# Notes on a Nanobody Interface: Helix, Strand and Tail of an Archaeal Thioredoxin

## The target

The target is a thiol reductase thioredoxin from an Archaeoglobales archaeon, possibly one domain of a longer protein. Thioredoxins are small proteins that reduce disulfide bonds in other proteins. Every structure and every ranking discussed here was computed; none was measured, and whether any of these designs binds is unknown.

Target sequence: MIELNKENFDETISNGIVLVDFYSKQCGKCKLIEPILDDLSTKFNVKFAKLNVRENREIARRYGIIGLPVLILFENGKVLGKLKPKSDKEVKEFIESFLKS

The binder is a nanobody, a single antibody domain that makes contact mostly through three loops, CDR1, CDR2 and CDR3. Residues in both chains are numbered sequentially, not by an antibody scheme.

Starting binder sequence: QVQLVETGGGLVQAGGSLRLSCVASGGTSSIRRVGWFRQAPGKERDFVAGISWESGSTYYQDSVKGRFTISRDNAKNTVYLQMNSLKPEDTAVYYCKAVDLIDPRTGWVDFVWGRGTLVTVSS

Computed backbone of the complex, before any changes:
């Protein structure tokens, strides 16, 4: 997964479908979800990225990130949907719901 | 508080066809996507096909491409799954799922699932 910051965030989300995992190193649930996202990143034609909210507070505030983890799917820079995942199956099904041919 | 009800399941012989219907009610203007998933006995629930509520664009799992067609009728708030050339391995409970935009200002979504409809394909 691509690590995002203020320098590459806008360009990364501007083209195609991009899943961004908003996380922190102190977040236990974030640690559980990361290997699931790594596995899924090989299975979809979707760009997977992550952003540390504690190192990128302005971006986290822009998308109203309260509580972690938060997954956001973008299409061409616009939010398709935001989800607080409850299970690994919910993550996979979230991505699948927004796929296009 | 979108609600989904699936109909059209049943027993069919291999090579046959069925059409599943998913009728949406309650606040349907907030639906973004609708999809079909299926769960065979002892298996994980698998994605089958999806459609955008607004644009009508579709996506299919490889195993059903060319055999299944997802479509919608916005006037009836209904999504269809036309299943042709059915095989015994298509036997499963089929679920309709909606992605519901619960807060348009923030972009938060939730999932709504139907109760499922059983499809049995006999050899």
């Amino acid at each position: 997964m691509i690590e995002l910051n203020k320098e590459n965030f806008d360009e990364t989300i501007s083209n195609g479908i991009v899943l961004v995992d908003f996380y922190s190193k102190q977040c236990g649930k974030c640690k559980l979800i990361e290997p699931i996202l790594d596995d899924l990143s090989t299975k979809f034609n979707v760009k997977f990225a992550k952003l540390n909210v504690r190192e990128n507070r302005e971006i986290a505030r822009r998308y109203g990130i309260i509580g972690l983890p938060v997954l956001i799917l973008f299409e061409n820079g616009k939010v398709l949907g935001k989800l607080k995942p409850k299970s690994d199956k919910e993550v996979k099904e979230f991505i699948e719901s927004f796929l296009k041919s | 508080q979108v609600q989904l009800v699936e109909t059209g399941g049943g027993l069919v012989q291999a090579g046959g066809s069925l059409r599943l219907s998913c009728v949406a009610s309650g606040g349907t203007s907030s639906i973004r996507r609708v999809g079909w998933f299926r769960q065979a006995p002892g298996k994980e629930r698998d994605f089958v096909a999806g459609i955008s509520w607004e644009s009508g664009s579709t996506y299919y799992q490889d195993s059903v491409k060319g055999r299944f067609t997802i479509s919608r009728d916005n006037a009836k708030n209904t999504v269809y799954l036309q299943m042709n050339s059915l095989k015994p391995e298509d036997t499963a409970v089929y679920y309709c799922k909606a992605v519901d935009l619960i807060d348009p200002r923030t972009g938060w979504v939730d999932f709504v699932w139907g109760r499922g409809t059983l499809v049995t394909v006999s050899s």

## The site and the starting interface

The site had three parts. One was a helix near the target's C-terminus, carrying acidic E90, E93 and E96 alongside greasy F94 and F98. Next to it ran a strand, V79 to L83, flanked by basic K84 and K86. The last was the tail, L99, K100 and S101. A binder therefore faced greasy patches bordered by charges of both signs.

In the starting model, the binder's CDR3 covered the strand and much of the helix. G107 and V109 paired backbone to backbone with target K82, W108 lay over V70, K82, L83 and K84, and F111 sat against L83, E90 and F94. V99 touched F98, and the K97 side chain hydrogen-bonded to S97 and to the backbone of E93. From CDR1, R33 reached the helix end and tail. From CDR2, Y59 covered L99 and K100.

Each candidate below was made from the best design so far, called the parent sequence.

## Candidate 1: V109I + F111Y

This candidate changed two CDR3 residues, V109I and F111Y. It ranked far lower than the parent sequence, which was kept.

In the parent, V109 paired with the backbone of target K82 and touched F94, while F111 filled the space beside L83, E90 and F94. Both edits look mild: isoleucine adds a little bulk, and tyrosine adds a hydroxyl to the ring. The model gave no trustworthy placement for the new pair, so the new contacts cannot be read. One possible reason is that the hydroxyl was unwelcome in a largely greasy pocket, but the edits were not separated.

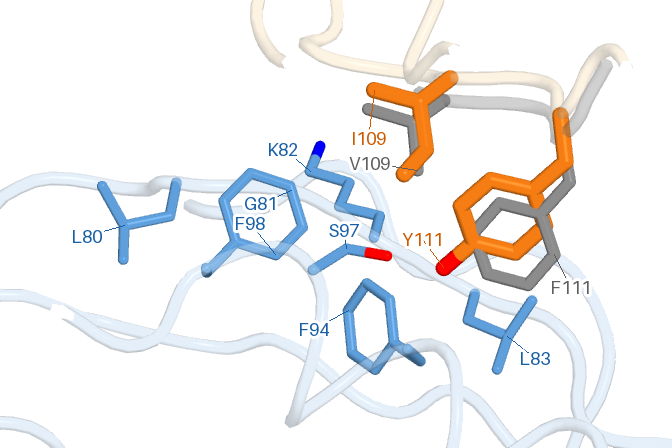
The edits V109I and F111Y in close-up, with old side chains in gray, new ones in orange, and target residues L80, G81, K82, L83, F94, S97 and F98 in blue. In every panel, a dashed line is a polar contact in that particular model; the description keeps to bonds found in a majority of the models.

## Candidate 2: R33A + Y59W

Here the edits were R33A in CDR1 and Y59W in CDR2. The pair ranked lower, and the parent sequence stood.

The R33 side chain had hydrogen-bonded to the backbone of target S97 and L99 and lain against S97 and F98, though its positive charge sat close to that of K100. Y59 had covered L99 and K100. No reliable pose came back for the candidate. Alanine is too short and too plain to replace arginine's hydrogen bonds, which may have contributed; the effect of the larger tryptophan ring remains open.

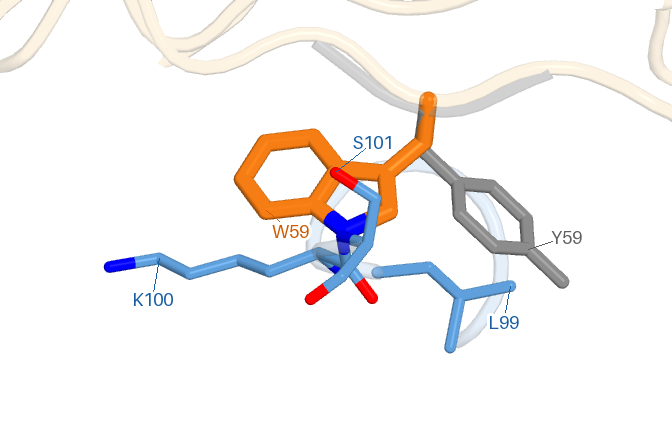
The edit Y59W, laid onto the earlier design's pose, near target residues L99, K100 and S101.

## Candidate 3: R32I + G107F

The next edits were R32I in CDR1 and G107F in CDR3. Together they ranked far higher, and both were carried into the parent sequence.

R32 had made no steady contact with the target; I32 rested against F98. G107 had offered only its backbone to K82. F107 kept that pairing and added a side chain against V79 and K82. Nearby, V109 now also touched L83, while framework residue E44 lost its contact with K89. A likely reason for the gain is the added greasy surface at two places, although the trial does not show how much each edit gave.

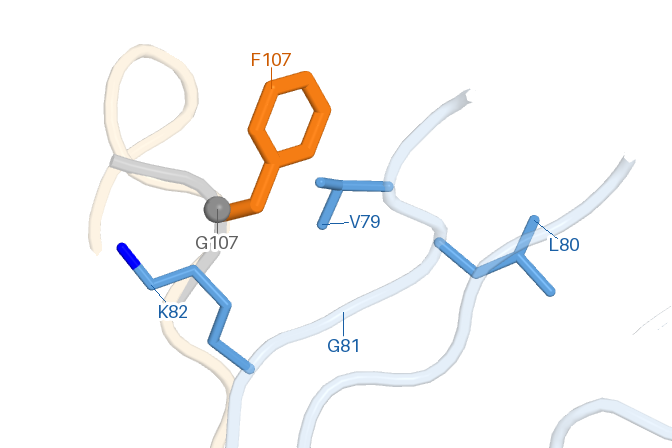
The edit G107F in close-up, with target residues V79, L80, G81 and K82.

## Candidate 4: S55E + F111L

This candidate combined S55E in CDR2 with F111L in CDR3. It ranked higher, and both edits joined the parent sequence.

Neither S55 nor E55 made a steady contact in these models. L111 kept F111's neighbors, L83, E90 and F94, and added E93. Against that, F37 let go of E93, and T58 lost its backbone pairing with S101. With contacts both won and lost, the interface does not clearly explain the gain, nor does it say which edit mattered.

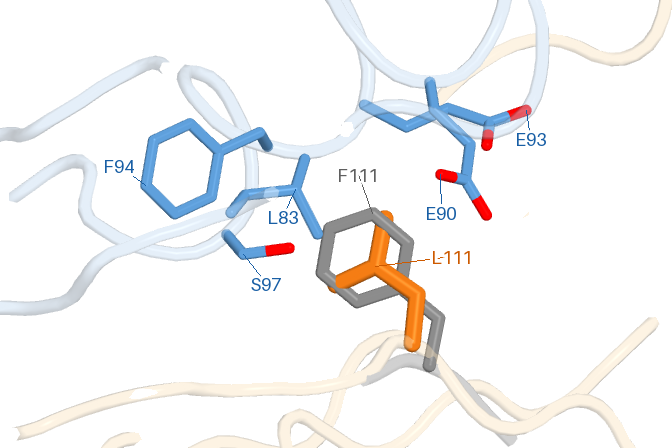
The edit F111L in close-up, with target residues L83, E90, E93, F94 and S97.

## Candidate 5: V109L + L111I

Two greasy residues were exchanged for other greasy residues, V109L and L111I. The result ranked far lower, so the parent sequence did not change.

L109 kept its backbone pairing with K82 and its contact with F94, but gave up L83 for G81 and K82. I111 kept only E90, losing L83, E93 and F94. Framework residues F37 and F47 picked up contacts on the helix, while Y59 lost some of its hold on the tail. The poorer cover of L83 and F94 probably hurt. The lesson is that greasiness alone may not be enough, since shape decides which neighbors a side chain can reach.

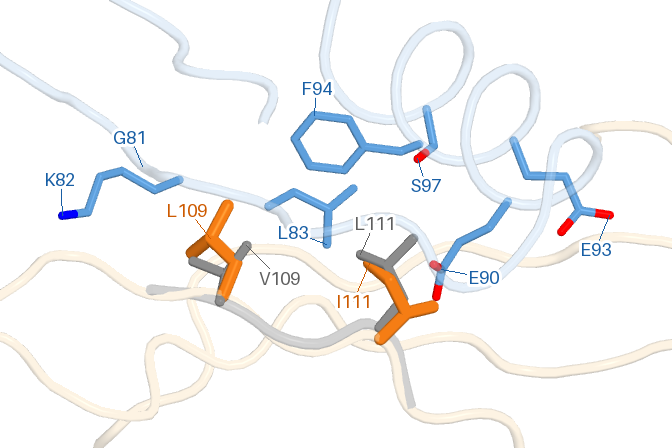
The edits V109L and L111I in close-up, with target residues G81, K82, L83, E90, E93, F94 and S97.

## Candidate 6: T58S + Y59G

Both edits fell in CDR2: T58S and Y59G. This candidate ranked lower than the parent sequence, which was retained.

S58 still paired with S101 through its backbone, as that contact does not depend on the side chain. The larger change was at position 59, where Y59 had covered L99, K100 and S101 and glycine could only graze them. R33 gained a side-chain hydrogen bond to the backbone of S97 and moved away from K100. The missing ring may have cost something, but the pair does not prove it.

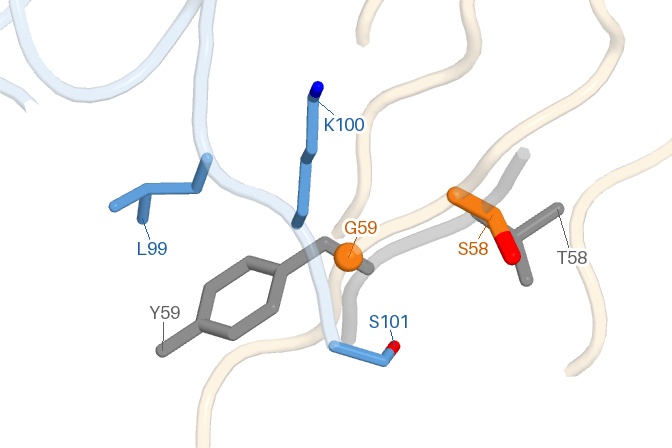
The edits Y59G and T58S in close-up, with target residues L99, K100 and S101.

## Candidate 7: I32T + L111H

I32T in CDR1 and L111H in CDR3 each put a more polar residue where a greasy one had been. The candidate ranked far lower, and neither edit was kept.

T32 lost the contact with F98. H111 held on to F94 but not to L83, E90 or E93. The disturbance spread: V109 lost both its backbone pairing with K82 and its contact with L83, and D110 lost its salt bridge with K86. New contacts from F37 and R45 to E93, and from T58 to S101, did not make up for this in the ranking. Polar side chains probably suited these greasy surfaces poorly.

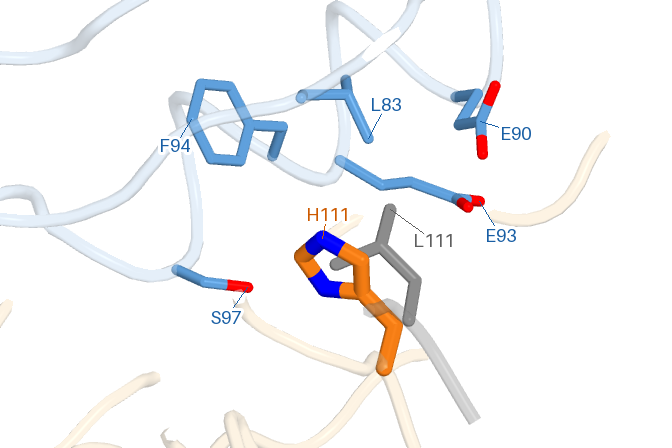
The edit L111H in close-up, with target residues L83, E90, E93, F94 and S97.

## Candidate 8: I32R + E55G

This candidate returned position 32 to arginine and removed the side chain at 55: I32R + E55G. It ranked far lower, leaving the parent sequence in place.

I32 had rested against F98, and R32 found no steady partner. Position 55 showed no steady contact before or after. R33 gained a contact with S97. The lost greasy contact with F98 is the only visible cost and a plausible reason, yet E55G came along too and cannot be ruled out.

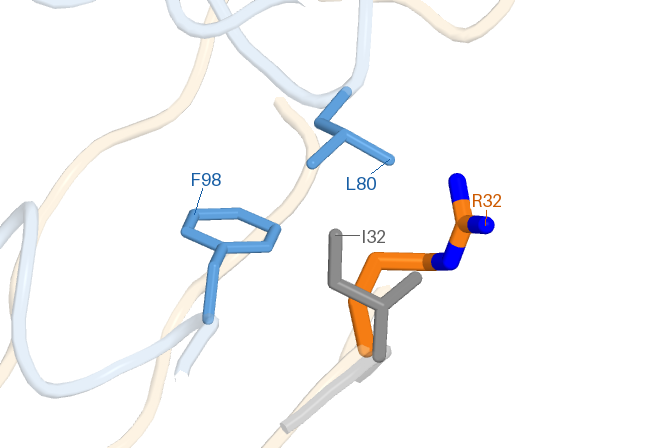
The edit I32R in close-up, with target residues L80 and F98.

## Candidate 9: V99Q + F107G

In CDR3, V99Q was paired with F107G, which restored the starting residue at 107. The candidate ranked far lower and was set aside.

V99 had touched F98, while F107 had covered V79 and paired through its backbone with K82. The new model gave no dependable pose, so the fate of these contacts is unknown. Both edits took away greasy surface, which may be why the pair fared badly, but their shares cannot be divided.

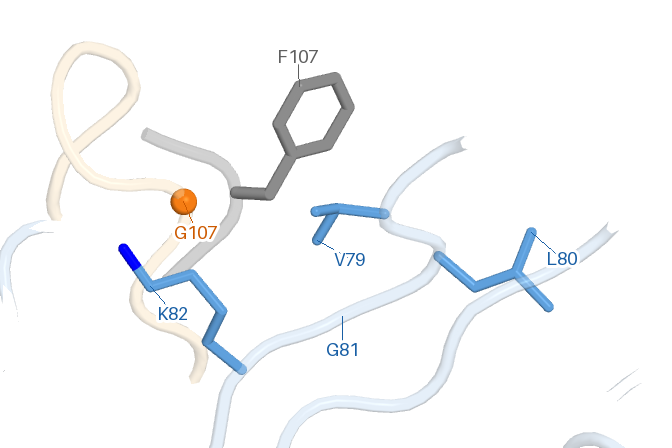
The edit F107G in close-up, with target residues V79, L80, G81 and K82.

## Candidate 10: R33K + V99G

R33K kept a positive charge in CDR1, and V99G stripped a side chain from CDR3. This pair also ranked far lower, and the parent sequence was unchanged.

Both parent residues had rested against F98, with R33 again close to K100. No placement could be trusted for the candidate. Glycine has no side chain to offer F98, a likely handicap. Whether lysine could stand in for arginine is not settled here.

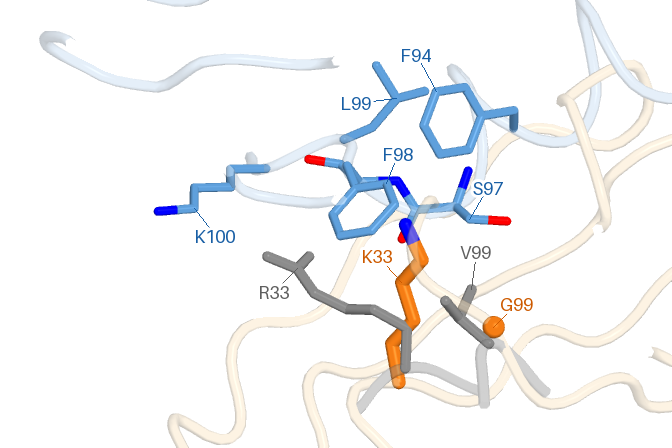
The edits R33K and V99G, laid onto the earlier design's pose, near target residues F94, S97, F98, L99 and K100.

## Candidate 11: I32V + D110P

The edits were I32V, a small trim in CDR1, and D110P in CDR3. The candidate ranked far lower, and the parent sequence carried on.

I32 had touched F98. D110 had formed a salt bridge with K86, despite sitting near the like charge of E90. The pose of the new pair was too uncertain to interpret. Proline carries no charge and so cannot form that salt bridge, which may explain part of the drop.

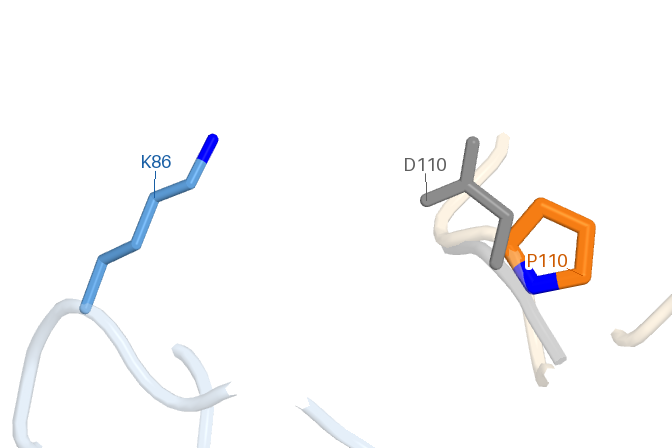
The edit D110P in close-up, with target residue K86.

## Candidate 12: D100Y + L111F

D100Y was joined by L111F, which brought back the starting residue at 111. The candidate ranked higher, and both edits entered the parent sequence.

Y100, like D100, made no steady contact. F111 touched L83, E90 and F94, giving up L111's contact with E93, while F37 regained E93. These small exchanges do not explain the improvement. Notice that leucine and phenylalanine each arrived at 111 in a candidate that ranked higher, each time with a different partner edit, so neither is shown to be better in itself.

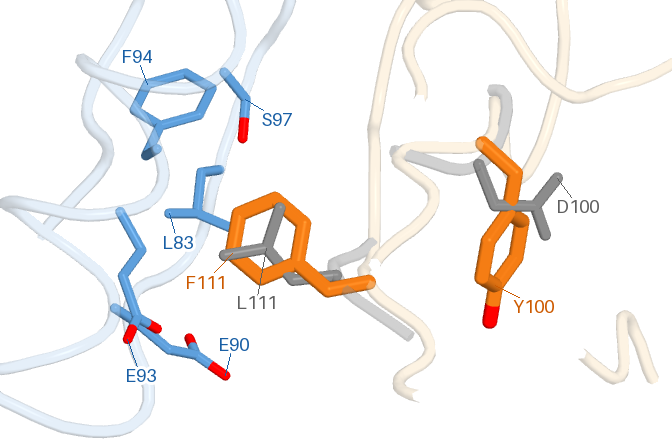
The edits L111F and D100Y in close-up, with target residues L83, E90, E93, F94 and S97.

## Candidate 13: R33I + F107Y

R33I replaced a charged residue with a greasy one, and F107Y added a hydroxyl to a ring. The pair ranked far lower, so the parent sequence remained.

The R33 side chain had hydrogen-bonded to the backbone of F98 and lain against that residue. F107 had covered V79 and paired with K82. The candidate's pose was not reliable. Isoleucine's side chain cannot hydrogen-bond, a reasonable suspect, but the trial leaves F107Y under suspicion as well.

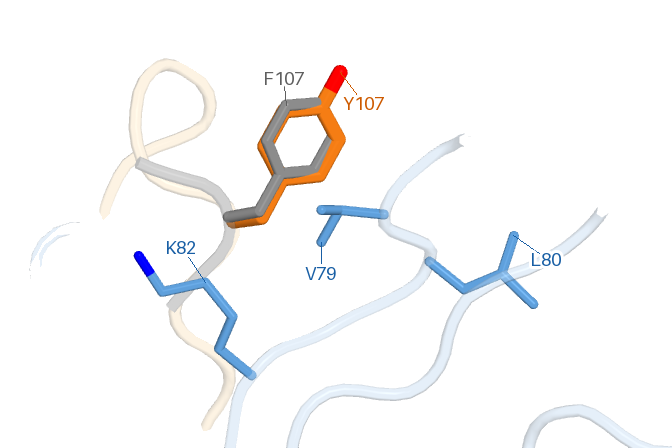
The edit F107Y in close-up, with target residues V79, L80 and K82.

## Candidate 14: R33N + D110Q

Two charged residues became neutral amides: R33N and D110Q. This ranked far lower than the parent sequence, which was kept.

N33 touched only S97, losing R33's contacts with F98. Q110 made no steady contact where D110 had bridged to K86. Elsewhere, K97 formed a salt bridge with E93, E55 touched K100 and V109 touched F98, while F47, T58 and Y59 lost contacts with E96, S101 and L99. The lost charge at 110 offers one likely reason, alongside the shorter reach at 33.

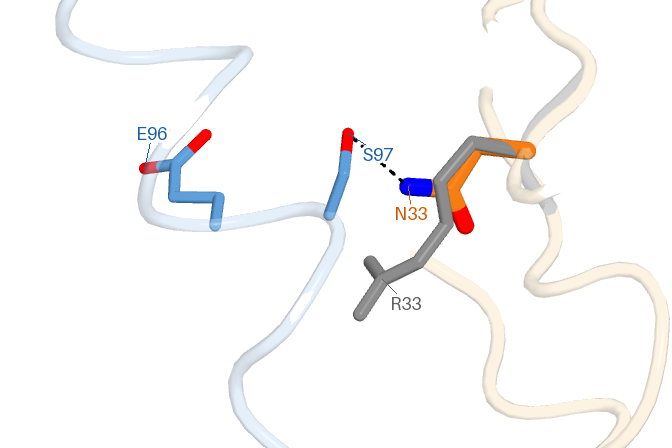
The edit R33N, with the old binder laid onto the new pose, near target residues E96 and S97.

## Candidate 15: R33P + F107W

R33P and F107W were tried together. They ranked far lower, and the parent sequence was left as it was.

The same R33 contacts with F98 and F107 contacts with V79 and K82 were at stake, and again no pose was firm enough to compare. Proline cannot offer arginine's side-chain hydrogen bond, which may have mattered. The larger tryptophan ring was not tested alone.

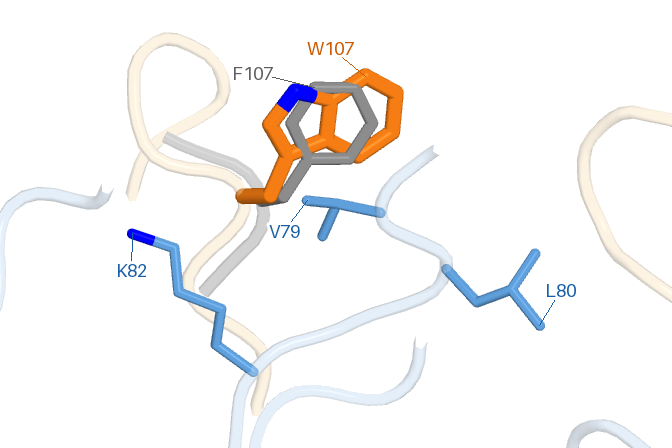
The edit F107W in close-up, with target residues V79, L80 and K82.

## Candidate 16: Y59G + F107Y

The edits were Y59G in CDR2 and F107Y in CDR3. The candidate ranked level with the parent sequence, which was therefore retained.

Y107 kept both F107's contact with V79 and its backbone pairing with K82. G59 merely grazed the tail. The backbone hydrogen bond from T58 to S101 disappeared, but one from Y60 to S101 took its place, and R33 was no longer close to K100. The similar contacts at 107 suggest that tyrosine's ring can do much of phenylalanine's work, though an even result could also hide a gain and a loss.

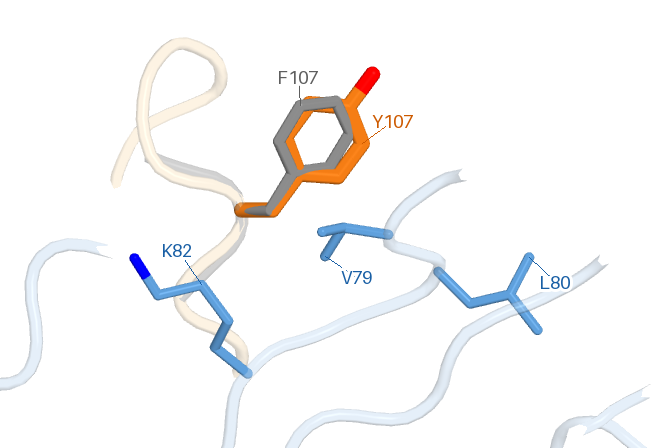
The edit F107Y in close-up, with target residues V79, L80 and K82.

## The final design

The best design was the parent sequence that emerged from candidate 12. It differed from the start by R32I, S55E, D100Y and G107F, and it ranked far higher.

Final binder sequence: QVQLVETGGGLVQAGGSLRLSCVASGGTSSIIRVGWFRQAPGKERDFVAGISWEEGSTYYQDSVKGRFTISRDNAKNTVYLQMNSLKPEDTAVYYCKAVYLIDPRTFWVDFVWGRGTLVTVSS

Its predicted interface was confident. I32, R33 and V99 met at F98, F107 covered V79, and F111 lay against L83, E90 and F94. E55, without a steady partner when it first appeared, was now modelled in a salt bridge with K100.

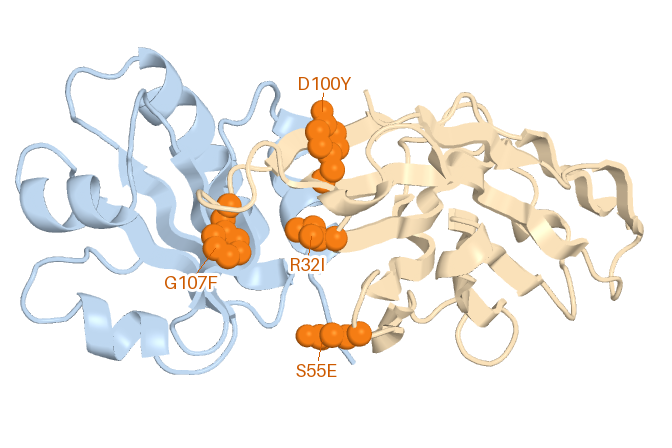
The whole final complex, with the target in pale blue, the binder in pale orange, and side chains that differ from the start as orange spheres.

## What this target wants from a binder

The predictions favored greasy side chains over the target's greasy patches. At 32, isoleucine against F98 was favored; threonine, arginine and valine all came in candidates that ranked far lower. At 99, valine was favored over glutamine and glycine. At 107, an aromatic ring over V79 looked useful: phenylalanine came in with a large gain, and tyrosine held level in one pairing but not in another. At 111, phenylalanine and leucine both appeared in improved designs, while tyrosine, isoleucine and histidine did not. At 109, valine was favored over its close relatives isoleucine and leucine.

Charge mattered at the edges. The predictions favored aspartate at 110, facing K86, and arginine at 33, where none of five replacements ranked higher. E55 facing K100 fits the same pattern, with less evidence. Position 59 stayed unsettled: losing its tyrosine went with a lower rank once and an even one later.

What to avoid, then, is polar or missing side chains over F98, L83 and F94, and loss of the negative charge near K86. Hold these lessons with some doubt, because every edit came with a partner. W108, K97 and T106 also carried modelled contacts, but they were never varied, so their importance remains untested.